# An antibody Fv against an archaeal winged helix-turn-helix protein

Our target is an ArnR1-like winged helix-turn-helix domain-containing protein from Archaea: MPYKNNPLSRRGSIMPKIDEILMLLKNNKWHDLKEITEKVEVSIDKLEHILSFLSEYDFIQLGLNQKKVKLKPHLFKFLTEIQQLEKVTSING

We start from this Fv, numbered sequentially along each chain: VH: QVQLVQSGAEVKKPGASVKVSCKASGYTFTGHYLSWVRQAPGQGLEWMGVINSEEPPLYAQKLQGRVTMTTDTSTSTAYMELRSLRSDDTAVYYCARQGILAFDVWGQGTTVTVSS VL: DIQMTQSPSSLSASVGDRVTITCRASEDLDFYLSWYQQKPGKAPKLLIYAIGYLHTGVPSRFSGSGSGTDFTLTISSLQPEDFATYYCQQILKGTTFGQGTKLEIK

Predicted structure:
Amino acid sequence: MPYKNNPLSRRGSIMPKIDEILMLLKNNKWHDLKEITEKVEVSIDKLEHILSFLSEYDFIQLGLNQKKVKLKPHLFKFLTEIQQLEKVTSING
Amino acid sequence: QVQLVQSGAEVKKPGASVKVSCKASGYTFTGHYLSWVRQAPGQGLEWMGVINSEEPPLYAQKLQGRVTMTTDTSTSTAYMELRSLRSDDTAVYYCARQGILAFDVWGQGTTVTVSS
Amino acid sequence: DIQMTQSPSSLSASVGDRVTITCRASEDLDFYLSWYQQKPGKAPKLLIYAIGYLHTGVPSRFSGSGSGTDFTLTISSLQPEDFATYYCQQILKGTTFGQGTKLEIK
């Protein structure tokens, strides 16, 4: 059975860290940037790049008075609906 | 080509108001903060406040009650209005995109002169 | 509010000199410290974010260092285009700029 190296896993750390950040934010609560660097074990430079990417796609909002981040409502709703669809597909499938 | 383009220079009398516009292009306007910073002649930078498209603005305490910041997401434009102008409000007024950790894009500045 | 104090307020230097500018905060900033360059009649430009990370397109002769309350901007070999005013900024609690350091040719 032929297998290839996944190019995304070879390019490295950003794709798994994005998933970990989104998993942290899925509780629809505010999270400090420092909290995220510690829990996801990501440098502030990498976090800056990831959050800038998410901001460009309008996926996150930043708190005005403190350095914290939360999902935009439409992404929170989208992820919630995917989770419900996965439950239905797993049960019915 | 992220850009912030501001409205032109204004000359005002004490007691008047001024409204400066800042049109954004080249990025997702609703995904970022925008701050206003002013600079009096020969002086340093003074932060005035910050707005995004979804929350009430946060103003510098010194300017509370005299400043209003708004956005129009359909035109990707931010506005700053300063009321009850005084001569010490004479300054260059900048809008700046507030990135995650710094103000990474700045408008060209709008000169407001308040003279009797 | 967090106070930000720059030192010196002005200095004169020659092309090729190494220059350091300091910024002192009234409380620990963690990584929420950035540096800007401003030339006369122009808007400020971001140089450095998070203490020591260069913004895109900033020449490598610029570097930032420090921790806690004490931070330094260094220009390793001055170029003619580096004569400007430099500002530090904190964004931990609201936003505060230092009062600026004017770097003049001598």
């Amino acid at each position: 059975m032929p297998y290839k190296n996944n190019p995304l896993s070879r390019r490295g750390s950003i794709m798994p860290k994005i998933d970990e950040i989104l998993m942290l934010l899925k509780n629809n609560k505010w999270h400090d940037l420092k909290e995220i660097t510690e829990k996801v074990e990501v440098s502030i430079d990498k976090l800056e790049h990831i959050l800038s990417f998410l901001s460009e796609y309008d996926f996150i909002q930043l708190g005005l008075n403190q350095k914290k981040v939360k999902l935009k409502p439409h992404l929170f709703k989208f992820l919630t609906e995917i989770q419900q669809l996965e439950k239905v597909t797993s049960i019915n499938g | 080509q992220v850009q912030l383009v501001q409205s032109g220079a204004e000359v005002k009398k004490p007691g008047a108001s001024v409204k400066v516009s800042c049109k954004a292009s080249g990025y997702t306007f609703t995904g970022h903060y925008l701050s206003w910073v002013r600079q009096a002649p020969g002086q340093g930078l003074e932060w005035m406040g910050v707005i995004n498209s979804e929350e009430p603005p946060l103003y510098a305490q010194k300017l509370q009650g005299r400043v209003t910041m708004t956005t129009d997401t359909s035109t990707s434009t931010a506005y700053m209005e300063l009321r009850s102008l005084r001569s010490d409000d004479t300054a260059v007024y900048y809008c700046a995109r507030q990135g995650i950790l710094a103000f990474d894009v700045w408008g060209q500045g709008t000169t407001v002169t308040v003279s009797s | 509010d967090i106070q930000m104090t720059q030192s010196p307020s002005s200095l004169s230097a020659s092309v090729g000199d190494r220059v350091t500018i300091t910024c002192r905060a009234s409380e620990d900033l963690d990584f929420y410290l950035s540096w800007y360059q401003q030339k006369p009649g122009k808007a400020p430009k971001l140089l450095i974010y998070a203490i020591g990370y260069l913004h895109t397109g900033v020449p490598s002769r610029f570097s930032g260092s420090g921790s806690g309350t004490d931070f330094t901007l260094t220009i390793s070999s001055l170029q003619p285009e580096d004569f400007a005013t430099y500002y530090c900024q904190q964004i931990l609690k609201g936003t505060t700029f230092g009062q600026g350091t004017k770097l003049e040719i001598k």

Every structure and outcome here is a computed prediction, and none has been measured in an experiment.

## The heavy-chain loops and their light-chain neighbors

We begin with H:T28I + H:G31R + H:Y33A + H:I100V, where H: marks the binder's heavy chain, L: will mark its light chain, and target residues have no prefix. In CDR-H1, H:T28 hydrogen-bonds to E56, the backbone of H:G31 bonds to S55, and H:Y33 lies along L62, G63 and L64, bonding to the target's backbone. In CDR-H3, H:I100 rests against E48, L51 and L62.

Predicted affinity increases, and this becomes the best design so far, with all four edits carried forward. H:R31 forms a salt bridge with D58 and bonds to the E56 backbone, while H:V100 sits against E48, L51 and S52. H:I28 and H:A33 give up nearly all contact. An arginine meeting an acidic patch plausibly outweighs those losses, but we cannot credit any edit alone.

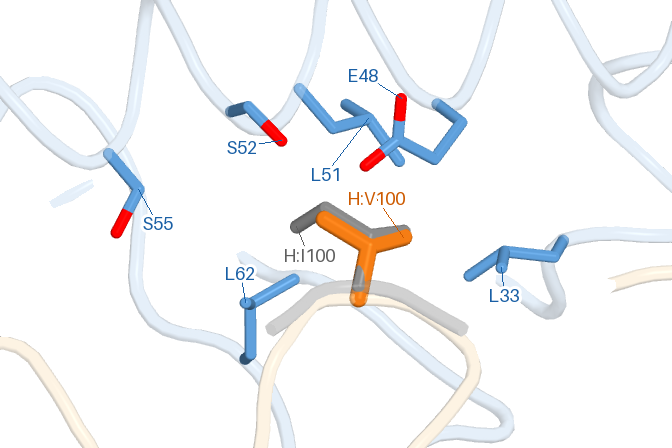
H:I100V beside E48, L51, S52 and L62, with the old side chain in gray, the new one in orange and target residues in blue. The close-ups each come from a single predicted structure, whose polar contacts are dashed; the description keeps to bonds found in a majority of the models.

Now take H:N52L + L:Y49W. H:N52, in CDR-H2, touches L64, and the framework residue L:Y49 leans on E48. This design is predicted to bind more weakly than the best design so far, so we leave it. The leucine still meets L64 and the tryptophan adds D45, but H:E54 loses its salt bridge to K72 and H:E55 comes off L64. The cost may lie in disturbing these CDR-H2 neighbors.

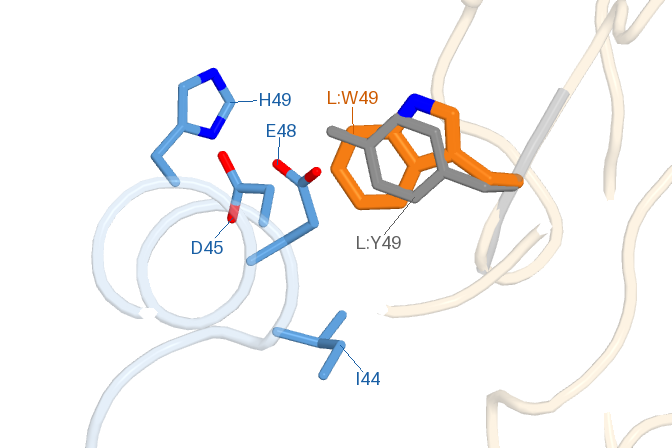
L:Y49W with target residues I44, D45, E48 and H49.

What about H:N52R + L:Y32F? The asparagine again starts against L64, and L:Y32, in CDR-L1, lies against K67. The predicted effect is negative, and neither edit stays. H:R52 gains a hydrogen bond to the L62 backbone and L:F32 adds L33, yet the same H:E54 and H:E55 contacts disappear. That repetition suggests the loop accommodates a larger residue at H:52 poorly.

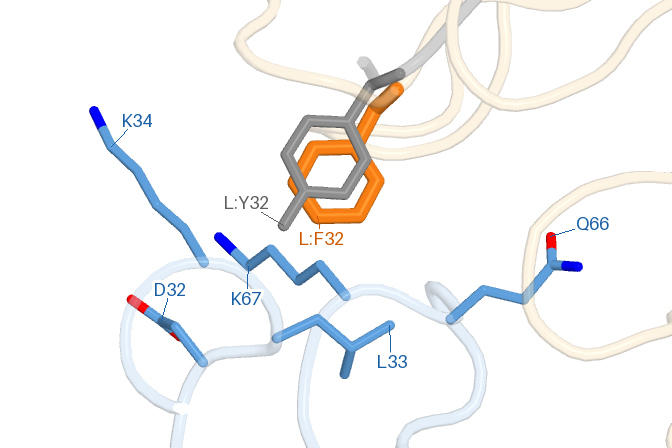
L:Y32F near target residues L33, K34 and K67.

## CDR-H3 and the loop around Q66

In H:F103S + L:I91Y, we replace a CDR-H3 phenylalanine that only grazes Q66 and a CDR-L3 isoleucine that sits against it. The pair is computed to be unfavorable and is dropped. The serine has no lasting target contact, and the tyrosine merely brushes K67. Lost packing around Q66 is a likely cause, though the phenylalanine may also support the Fv from within.

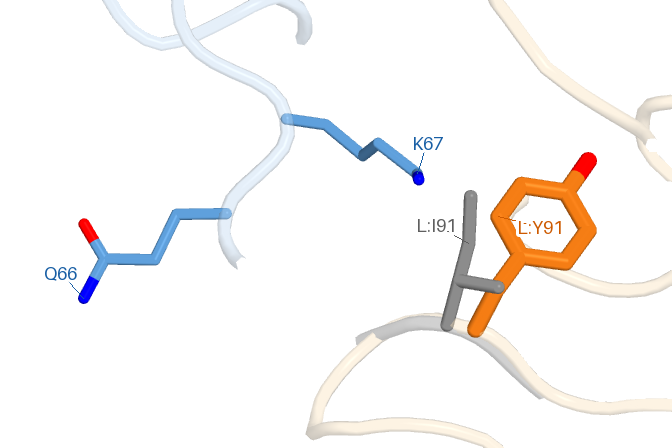
L:I91Y beside target residues Q66 and K67.

Next comes H:G99Y + L:Y32N + L:Y49I + L:Y53K. The backbone of H:G99 hydrogen-bonds to Q66. Among the tyrosines, L:Y32 covers K67, L:Y49 covers E48, and L:Y53, in CDR-L2, covers I44 and D45. Predicted affinity decreases sharply, so the best design so far stands. H:Y99 bonds to S52 and L:K53 pairs with E48, but the Q66 bond is gone, and L:N32 and L:I49 hardly reach their partners. New polar contacts apparently cannot replace that bond and the broad aromatic surfaces.

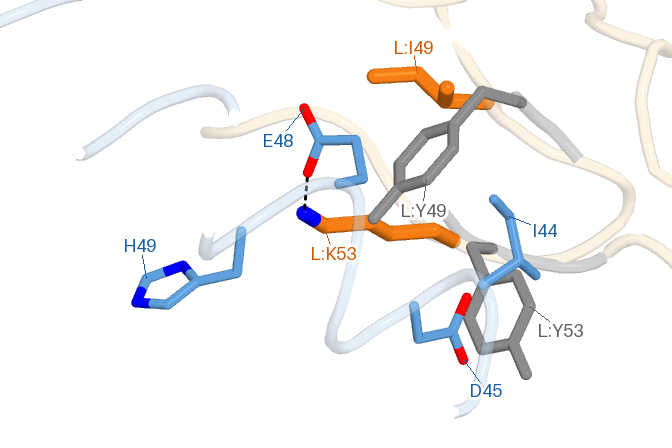
L:Y53K + L:Y49I facing target residues I44, D45, E48 and H49.

Consider H:L58P + H:G99F, which changes a CDR-H2 leucine resting on L64 and the same Q66-bonded glycine. This design is predicted to bind far more weakly and is set aside. The proline keeps contact with L64, but H:F99 loses the Q66 bond and meets S52, which H:V100 no longer touches. The ring probably crowds CDR-H3 out of position, although proline could impose its own backbone strain.

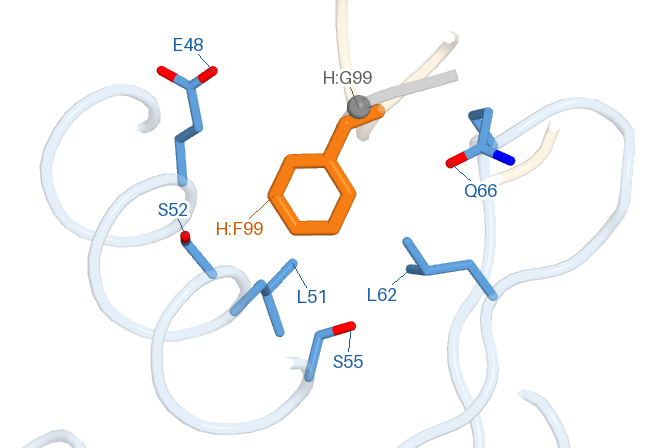
H:G99F among target residues E48, L51, S52 and Q66.

We turn to H:N52G + H:G99L + L:Y32R + L:Y53F. The original residues meet, in order, L64, Q66, K67, and I44 with D45. The predicted effect is strongly negative, and nothing carries forward. L:R32 finds the Q66 backbone, but H:L99 loses the glycine's bond, H:G52 scarcely reaches L64, and L:F53 retains only D45. A side chain at H:99 is again a suspect, alongside thinner packing elsewhere.

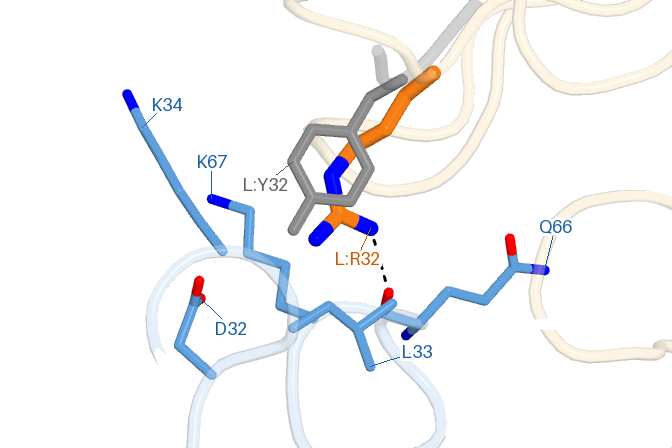
L:Y32R with target residues L33, K34, Q66 and K67.

## Around L64 and K34

Here is H:I51E + H:E55V, both in CDR-H2. H:I51 is at the fringe of L64, while H:E55 lies against L64 and hydrogen-bonds to Q61. Predicted affinity is essentially unchanged, and we keep the best design so far. H:E51 remains peripheral, and H:V55 preserves the L64 contact without the Q61 bond. That bond may therefore be dispensable, unless the edits offset each other.

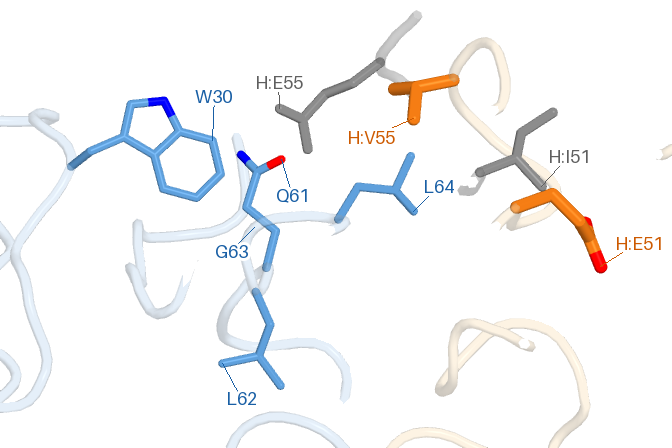
H:E55V + H:I51E near target residues Q61, L62, G63 and L64.

Now look at H:I28T + H:Q98N + H:A102S + L:L92Y. H:I28 has no stable partner, and H:Q98 bonds to the L64 backbone while touching Q66. H:A102 just skims Q66, as L:L92 does K67. The predicted effect is about neutral, so these edits are not adopted. H:S102 and L:Y92 gain backbone hydrogen bonds to Q66 and K67 respectively, while the shorter H:N98 loses the L64 bond. Gains and losses may cancel.

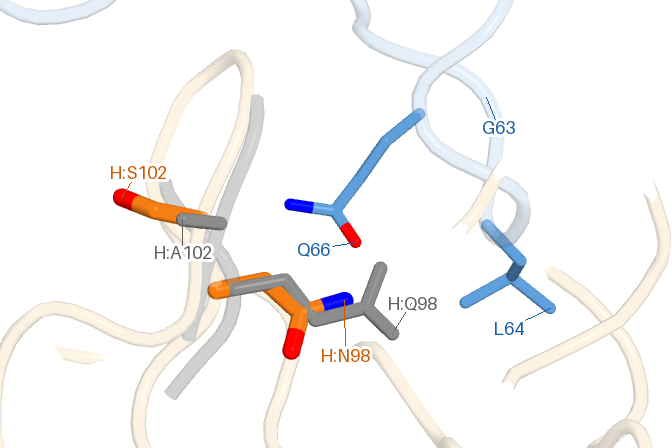
H:Q98N + H:A102S beside target residues G63, L64 and Q66.

With H:I51Q + L:D30P, we edit that isoleucine at the edge of L64 and a CDR-L1 aspartate salt-bridged to K34. The combination is computed to be unfavorable and is discarded. H:Q51 stays marginal, and L:P30 touches K34 but cannot pair with its charge. Since H:51 seemed to tolerate glutamate, the missing salt bridge or proline's rigidity is the likelier explanation.

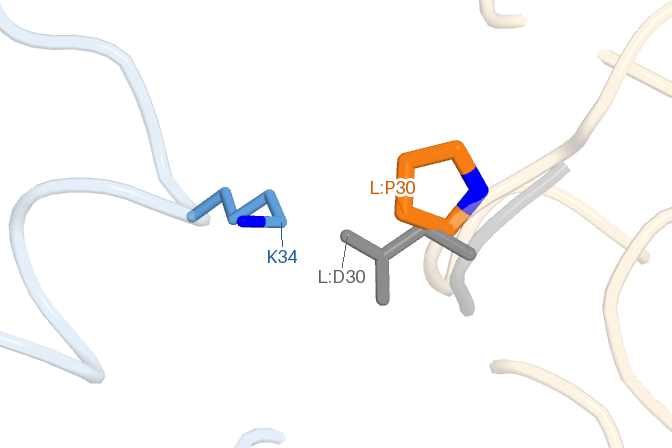
L:D30P next to target residue K34.

## The helix from I44 to E56 and the loop at K67

Let us examine H:I51P + H:N52H + H:V100A + L:D30V. H:I51 grazes L64, H:N52 sits against it, H:V100 fits against E48, L51 and S52, and L:D30 pairs with K34. Predicted affinity decreases greatly, and we keep none of it. H:A100 leaves the helix for L62 and a backbone bond with K67. The salt bridges from L:30 to K34 and from H:E54 to K72 both vanish, so the damage is probably spread over several sites.

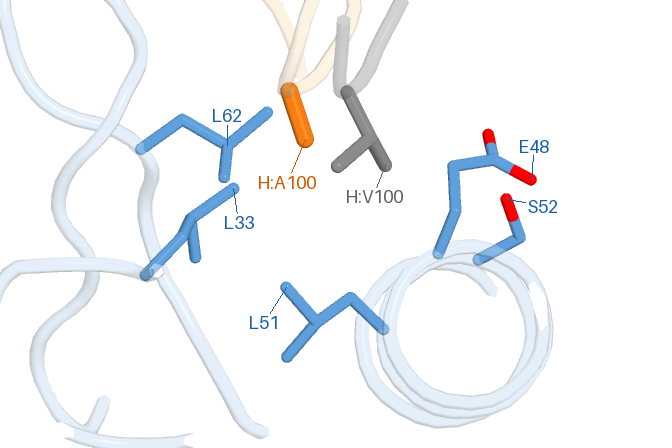
H:V100A among target residues E48, L51, S52 and L62.

How does H:V100T + L:Y49I fare? Both original residues touch E48, and the valine also meets L51 and S52. The design is computed to be highly unfavorable and goes no further. H:T100 loses S52 but keeps E48 and L51, and L:I49 still reaches E48. Those contacts hardly explain so large an effect. One possibility is that burying threonine's hydroxyl beside L51 is costly, compounded by losing the tyrosine ring.

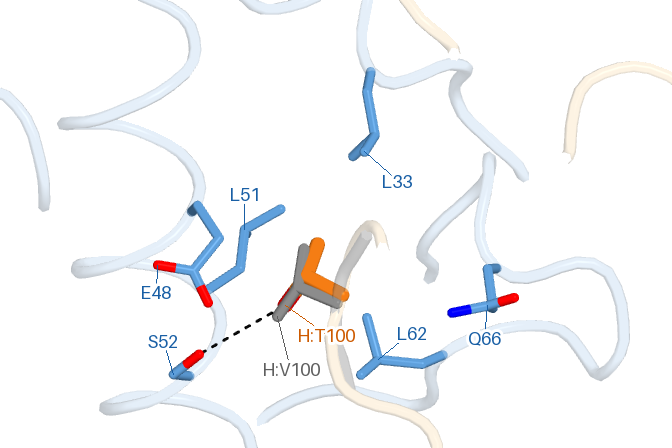
H:V100T with target residues E48, L51, S52 and Q66.

Our next design is H:R31K + H:G99A + L:F31S + L:Y53K. H:R31 engages E56 and D58, H:G99 bonds to Q66, L:F31 spans L33, K34 and I44, and L:Y53 covers I44 and D45. It is predicted to bind much more weakly, leaving the best design so far in place. H:K31 bonds to the S55 backbone but misses D58, even alanine at H:99 loses the Q66 bond, and L:S31 gives up most of the hydrophobic patch. New salt bridges, including L:K53 with D45, seem too little to compensate.

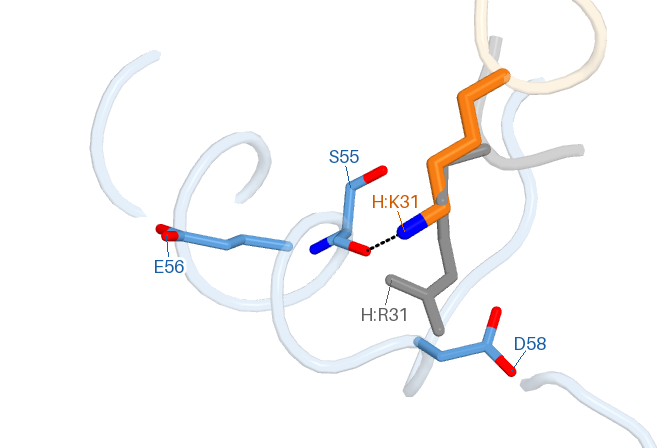
H:R31K beside target residues S55, E56 and D58.

Take H:A102S + L:L92N, in CDR-H3 and CDR-L3, where the old residues make only glancing contact with Q66 and K67. This design is predicted to bind more tightly, and both edits join the best design so far. The H:S102 backbone bonds to Q66, while L:N92 bonds to K67 through both backbone and side chain. We saw those backbone bonds in the neutral design containing L:L92Y, so the difference may come from asparagine's amide, from retaining H:Q98, or from both.

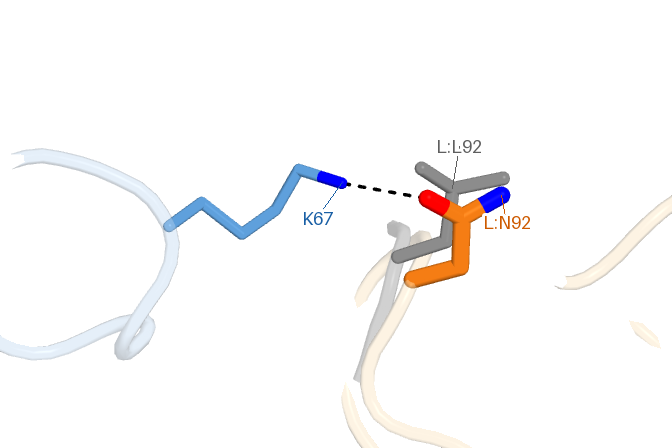
L:L92N next to target residue K67.

From there we try H:R31Q + H:V100T. The arginine engages S55, E56 and D58, and the valine still sits against E48, L51 and S52. The predicted effect is negative and large, so neither edit is kept. H:Q31 is left bonding to the S55 backbone, with no salt bridge, and H:T100 again loses S52. Removing a charge at the acidic patch and adding polarity beside L51 probably both hurt, though we cannot separate them.

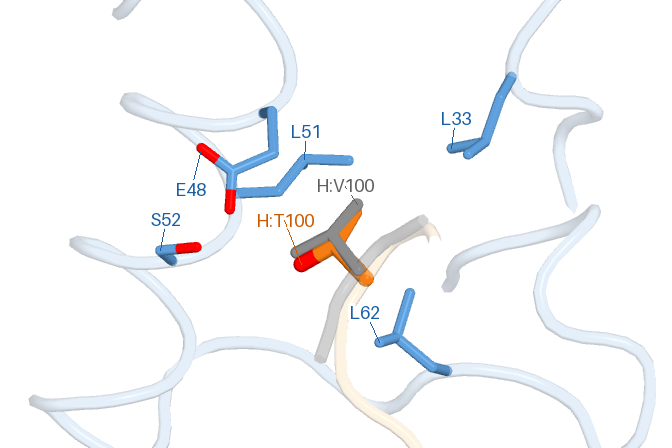
H:V100T surrounded by target residues L33, E48, L51, S52 and L62.

## The interface as a whole

The best design overall carries H:T28I + H:G31R + H:Y33A + H:I100V + H:A102S + L:L92N and is predicted to bind far more tightly than the starting Fv.

Its sequence is: VH: QVQLVQSGAEVKKPGASVKVSCKASGYIFTRHALSWVRQAPGQGLEWMGVINSEEPPLYAQKLQGRVTMTTDTSTSTAYMELRSLRSDDTAVYYCARQGVLSFDVWGQGTTVTVSS VL: DIQMTQSPSSLSASVGDRVTITCRASEDLDFYLSWYQQKPGKAPKLLIYAIGYLHTGVPSRFSGSGSGTDFTLTISSLQPEDFATYYCQQINKGTTFGQGTKLEIK

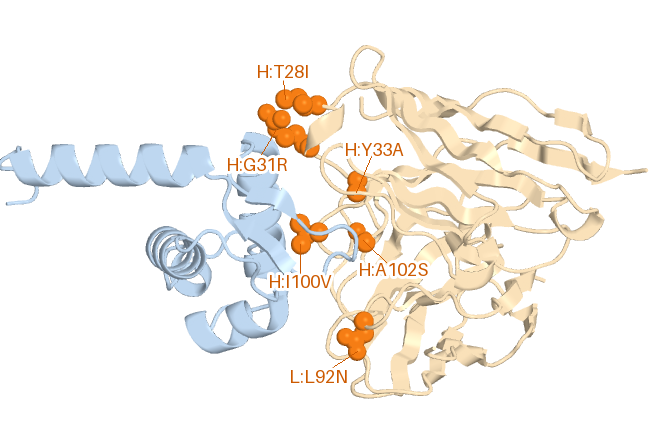
The whole final complex, with the target in pale blue, the binder in pale orange and side chains that differ from the start as orange spheres.

So what does this target want? Every design changes several residues, so these preferences are inferences. Along the helix, the predictions favor a compact, nonpolar valine at H:100, with H:L101 beside it and the aromatic L:F31, L:Y49 and L:Y53 covering the surface around L33, I44 and E48. At the edges they favor matched charges: arginine at H:31 for D58, aspartate at L:30 for K34, and glutamate at H:54 for K72.

Along the loop from L64 to K67, they favor hydrogen bonds from H:Q98, H:G99, H:S102 and L:N92, supported by packing from H:N52, L:Y32 and L:I91. There appears to be some freedom at H:28 and H:55.

The predictions argue against adding a side chain at H:99, enlarging H:52, making H:100 smaller or polar, and trading away the light-chain aromatics, even when the replacement brings a new hydrogen bond or salt bridge.